Scientist: What surface does this nanobody cover on its target, a DUF3572 domain-containing protein from Hyphomicrobiales? Here are the sequences.

Target: MTPEAAETLALEAISFIAGDEDLVAGLFDQTGMGVDELRDALGNADTVGQTLAGVLDYLLMNDEWVLNFAEQVNIAPEKVLSARVALPGGQHWGSI

Starting nanobody: EVQLVESGGGLVQAGGSLRLSCVASGIGANVNFMAWYRQPPGNERDWVATILKDLKLYADSVKGRFTVSRDNAKNTLYLQMNSLEPEDTATYYCWDIIRKIWGQGTLVTVSS

Here is the predicted structure of the unmutated complex.
């Protein structure tokens, strides 16, 4: 999966999370960001990729969230992990 | 290569309305994940609105007056600006979040 395709999927994941107040609260708790910090990071070329990686890290904490997201956007669930691997820090995942 | 071109700026009286357009062109262009920013004369670029497909977010200063929307068939992002004030005077830019590119901007001048 290209980095561009992975970022696309991560932005769709933000929209999925935004539709559920509990998921939104958990995202902000897990990442240490508020709404303002997330928006500012998405407007900066240097921070977009790492920010979106953090969003997928949160989603990947729960298999049911991944399955529900994948169903909503009509993708195979394994593509969520593939997207995470293509973003900053993902290449170290799966090392010995 | 994707390019963004803003248009629809101009001179308008306070209380008036304008609709800005941002056309995305090139291979792979789309307007699914976009934002509007503005740069007032002599100031830094400020966030105005973000659209993530159907999710729309606005700066507090424009909430209720501005509406962001998109037309995928035309690869066009819109900003409808109502109840304009002199403080809305700025060059308005669209931003492609994924491709990390700016348009060249369109000037909006709001006279009192």

Colleague: A mostly helical patch mixing acidic and hydrophobic side chains, plus a short loop. Structures and changes in binding alike are computed here, not measured. Numbering is sequential along each chain, not an antibody scheme.

Scientist: The first variant changes F to L at position 33, in CDR1. What happens?

Colleague: It is predicted to destabilize the complex badly. F33 rests against the target's T8, L11 and E12, and with leucine no reliable binding arrangement emerges. The broad ring probably covers this helix better.

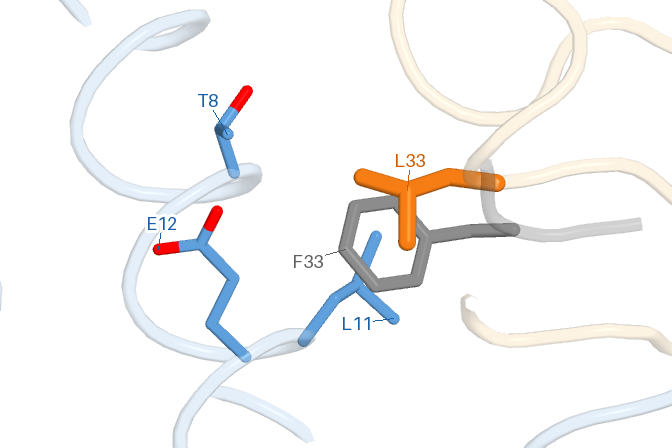
F to L at binder position 33 near target T8, L11 and E12, with the old side chain gray, the new one orange and target residues blue. Only one of the repeated predictions is pictured each time, with dashes for its possible hydrogen bonds; some don't hold up in repeat predictions, and the text doesn't count them.

Scientist: And K to N at position 53, in CDR2?

Colleague: Predicted binding hardly moves, so the starting design remains the incumbent. Lysine's salt bridge to target E12 gives way to glancing contact with E12 and S15, and binder L57 leaves target R39. That bridge seems dispensable.

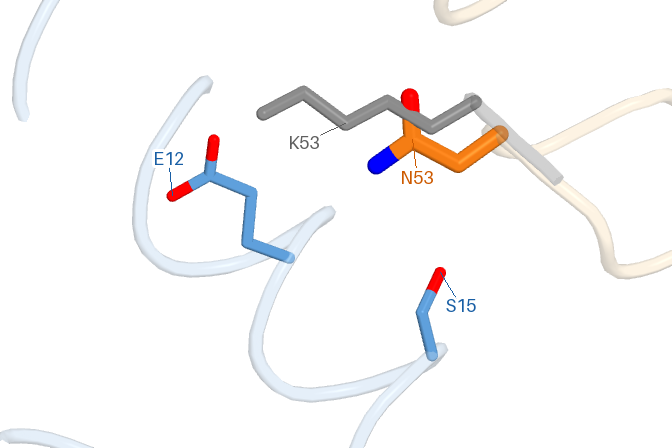
K to N at binder position 53, with target E12 and S15.

Scientist: What about I to V at position 98, in CDR3?

Colleague: That comes out ahead in the prediction and becomes the incumbent. Isoleucine touches the target's E4, T8 and L11, valine only E4. Fewer contacts don't explain a gain, though a smaller side chain may fit more easily.

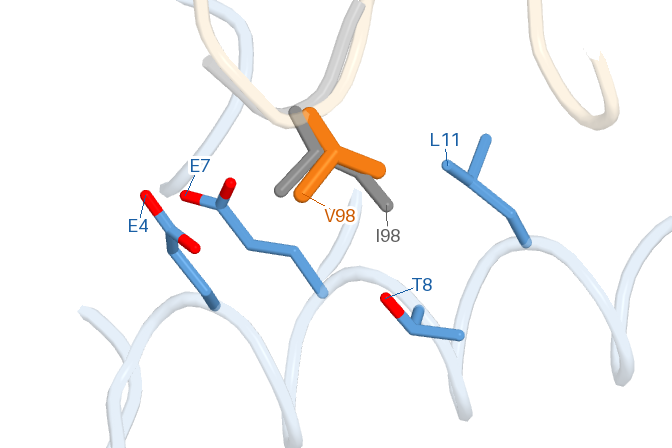
I to V at binder position 98, with target E4, E7, T8 and L11.

Scientist: Suppose we change L to Q at position 55, in CDR2, and I to N at position 97, in CDR3?

Colleague: The modelled interaction gets much weaker, with no dependable placement. In the incumbent, L55 meets target A18, and I97 meets target L11 and L42. Polar amides probably suit these greasy partners poorly, but neither change can be singled out.

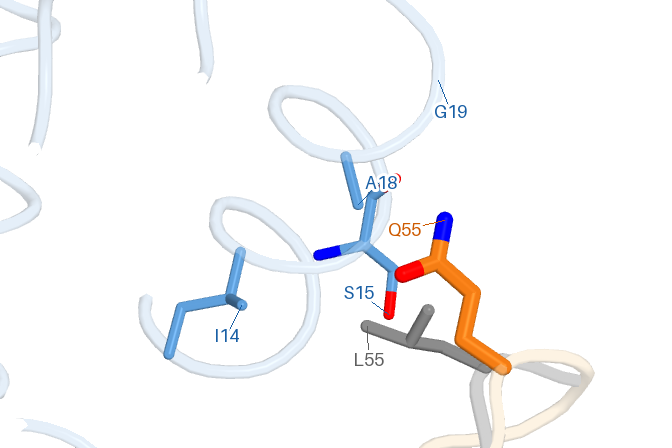
L to Q at binder position 55, overlaid on the earlier design's pose, with target I14, S15, A18 and G19.

Scientist: How about L to I at position 52, in CDR2, with K to R at position 100, in CDR3?

Colleague: The pair is predicted to boost binding, and both carry forward. I52 reaches target L11 as well as I14. R100 keeps lysine's salt bridge to target E7 and its packing against A45 and V48, adding a hydrogen bond to A45's backbone. Meanwhile, binder Y37 loses its hold on target R39 and G43. Either change could supply the gain.

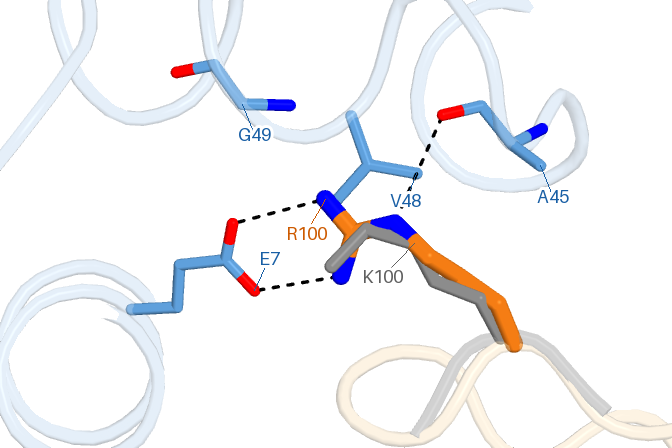
K to R at binder position 100, with target E7, A45, V48 and G49.

Scientist: Then I back to L at position 52, with R to K at position 99, in CDR3?

Colleague: The prediction is about level, so the incumbent stays. L52 trades target L11 for a backbone hydrogen bond with S15, and K99 preserves the salt bridge to target E4. Both swaps look tolerable, unless their effects cancel.

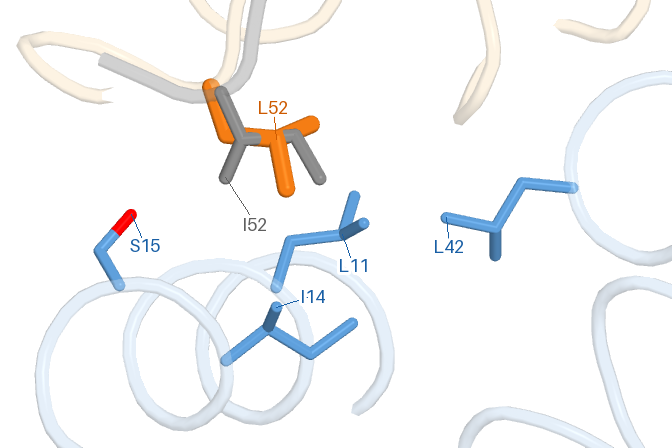
I to L at binder position 52, with target L11, I14, S15 and L42.

Scientist: What does K to R at position 53 do?

Colleague: It is predicted to stabilize the complex, giving a new incumbent. Both residues form a salt bridge with target E12, so the contacts alone don't account for it. Arginine's broad guanidinium group may meet the carboxylate at a better angle.

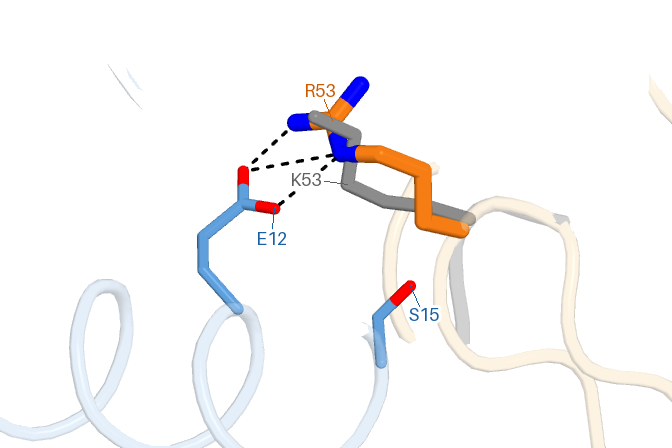
K to R at binder position 53, with target E12 and S15.

Scientist: And G to T at position 28, in CDR1?

Colleague: Modelled binding is essentially unchanged, and glycine stays. Neither residue makes lasting contact with the target.

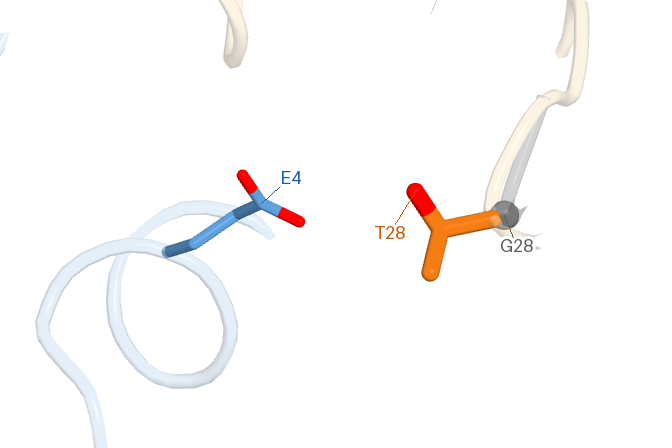
G to T at binder position 28, with target E4.

Scientist: What if I goes to R at position 52, and R back to K at position 53?

Colleague: That falls far behind in the prediction, without a convincing docked structure. I52 normally lies against the target's hydrophobic L11 and I14, an awkward place for a long, charged side chain. I suspect that matters most, since lysine at 53 is accommodated in earlier designs, but the changes come together.

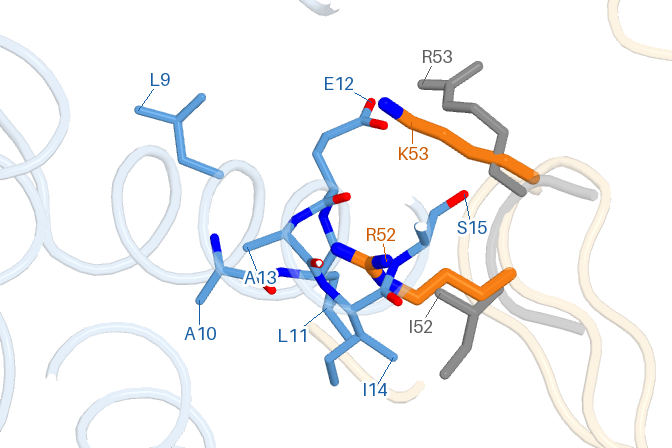
I to R at binder position 52 and R to K at 53, overlaid on the earlier design's pose, with target L9 through S15.

Scientist: How does F to L at position 33 fare in the current incumbent?

Colleague: Again it is predicted to diminish binding sharply. Leucine touches target T8 and L11 but misses E12. Although binder L57 regains target R39, I52 loses target I14, and binder W95 loses target L42 and G43. The ring may help seat the whole interface.

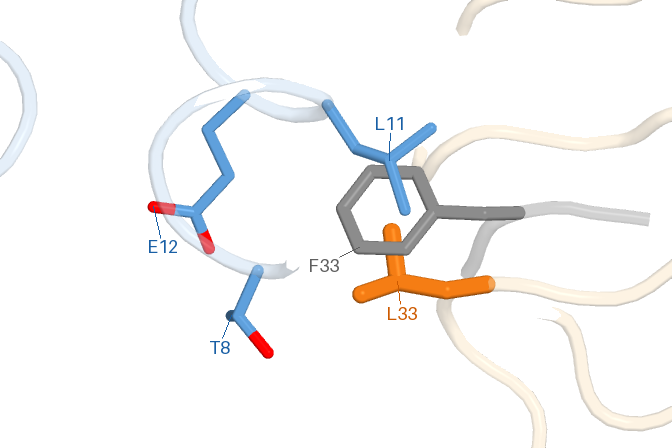
F to L at binder position 33, with target T8, L11 and E12.

Scientist: What about V to N at position 98?

Colleague: The modelled interaction gets weaker, so valine stays. Asparagine gives up target E4, hydrogen-bonds to T8 and touches L11, while binder I97 loses L11. The new bond may not repay disturbing that hydrophobic contact.

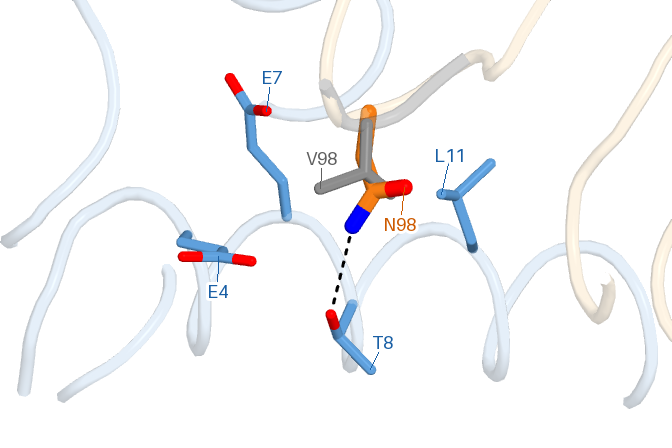
V to N at binder position 98, with target E4, E7, T8 and L11.

Scientist: And V to K at the same position?

Colleague: It comes out far behind in the prediction. Lysine forms a salt bridge with target E4, hydrogen-bonds to T8 and touches L11, but binder R100 loses its bond to target A45's backbone. Isoleucine, asparagine and lysine all reach T8 and L11 and all trail valine, suggesting that this position should stay compact.

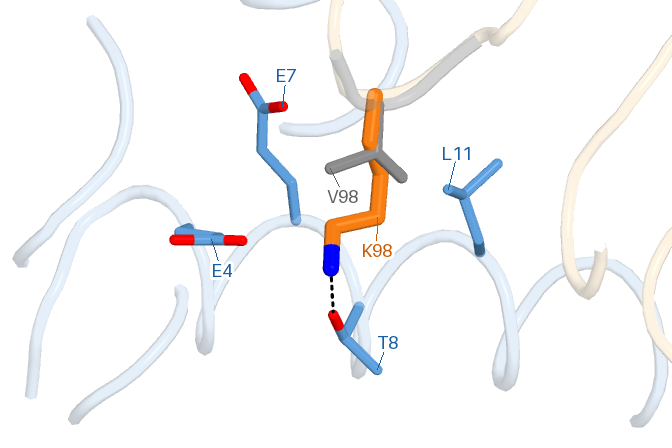
V to K at binder position 98, with target E4, E7, T8 and L11.

Scientist: What happens with W to Y at position 95 and R to L at position 100, both in CDR3?

Colleague: Together they are predicted to destabilize the complex severely, leaving its arrangement uncertain. W95 normally hydrogen-bonds to target L42's backbone and lies against G43 and A45. Tyrosine may not reproduce that fit, and leucine cannot replace R100's polar links to target E7 and A45. Either loss could be responsible.

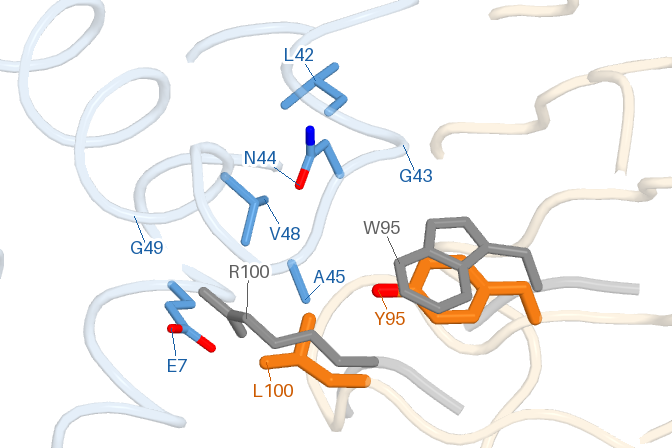
W to Y at binder position 95 and R to L at 100, with target E7, L42 through A45, V48 and G49.

Scientist: And R to L at position 99?

Colleague: The modelled interaction weakens greatly. The salt bridge to target E4 disappears, and leucine only grazes that residue. Since the variant with lysine here holds level, positive charge is probably what counts.

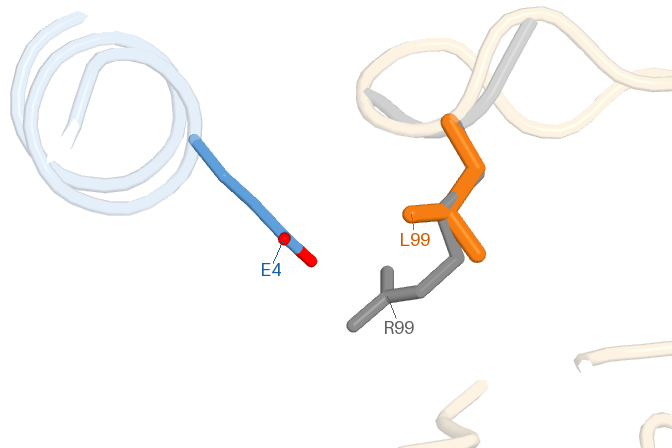
R to L at binder position 99, with target E4.

Scientist: How about T to D at position 50, in CDR2?

Colleague: It is predicted to diminish binding steeply, and no trustworthy complex emerges. Threonine just brushes target R39. An acid might seem a natural partner for arginine, and the contacts don't explain the drop, though partly burying a charge could be costly.

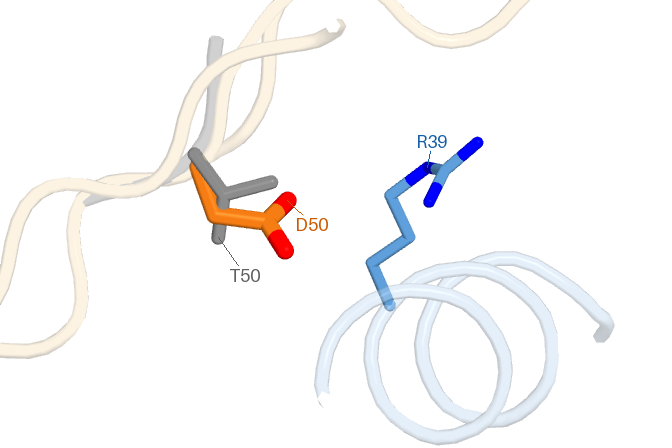
T to D at binder position 50, with target R39.

Scientist: And R to L at position 53?

Colleague: That comes out behind in the prediction. Leucine rests against target E12 and S15 but forms no salt bridge. Because lysine and asparagine perform alike here, the advantage seems specific to arginine rather than to charge alone.

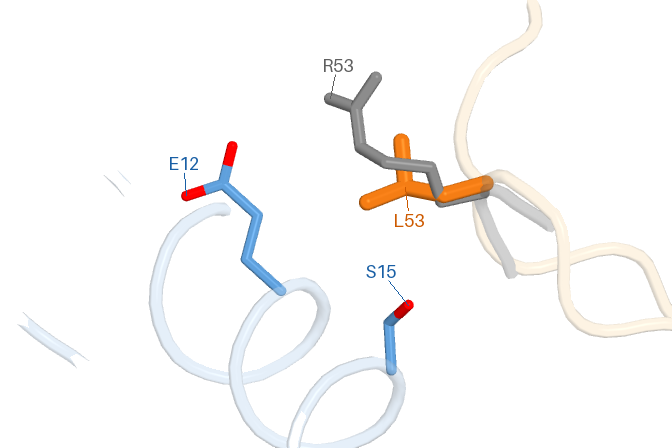
R to L at binder position 53, with target E12 and S15.

Scientist: Which design is best overall?

Colleague: The incumbent carrying I52, R53, V98 and R100, which is predicted to bind far more strongly than the starting nanobody.

Final nanobody: EVQLVESGGGLVQAGGSLRLSCVASGIGANVNFMAWYRQPPGNERDWVATIIRDLKLYADSVKGRFTVSRDNAKNTLYLQMNSLEPEDTATYYCWDIVRRIWGQGTLVTVSS

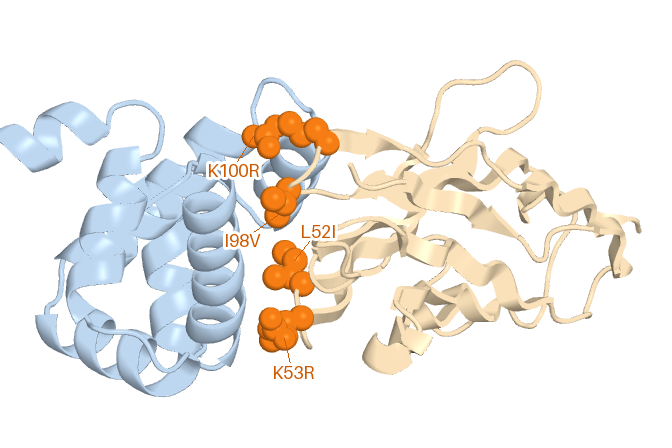
The whole final complex, with the target pale blue, the binder pale orange and side chains that differ from the start as orange spheres.

Scientist: So what does this target want from a binder?

Colleague: The predictions favor a hydrophobic center bordered by positive charges. Keep the binder's aromatic F33 over target T8, L11 and E12, and a compact valine at 98. Facing the target's glutamates, they favor arginine at 53 for E12, arginine or probably lysine at 99 for E4, and probably arginine at 100 for E7.

They also support aliphatic side chains at binder positions 52, 55 and 97, against target L11, I14, A18 and L42, and W95 beside the target's loop, although that evidence comes from paired changes. Avoid leucine at 33, 53 or 99, aspartate at 50, larger or polar residues at 98, and probably charge at 52.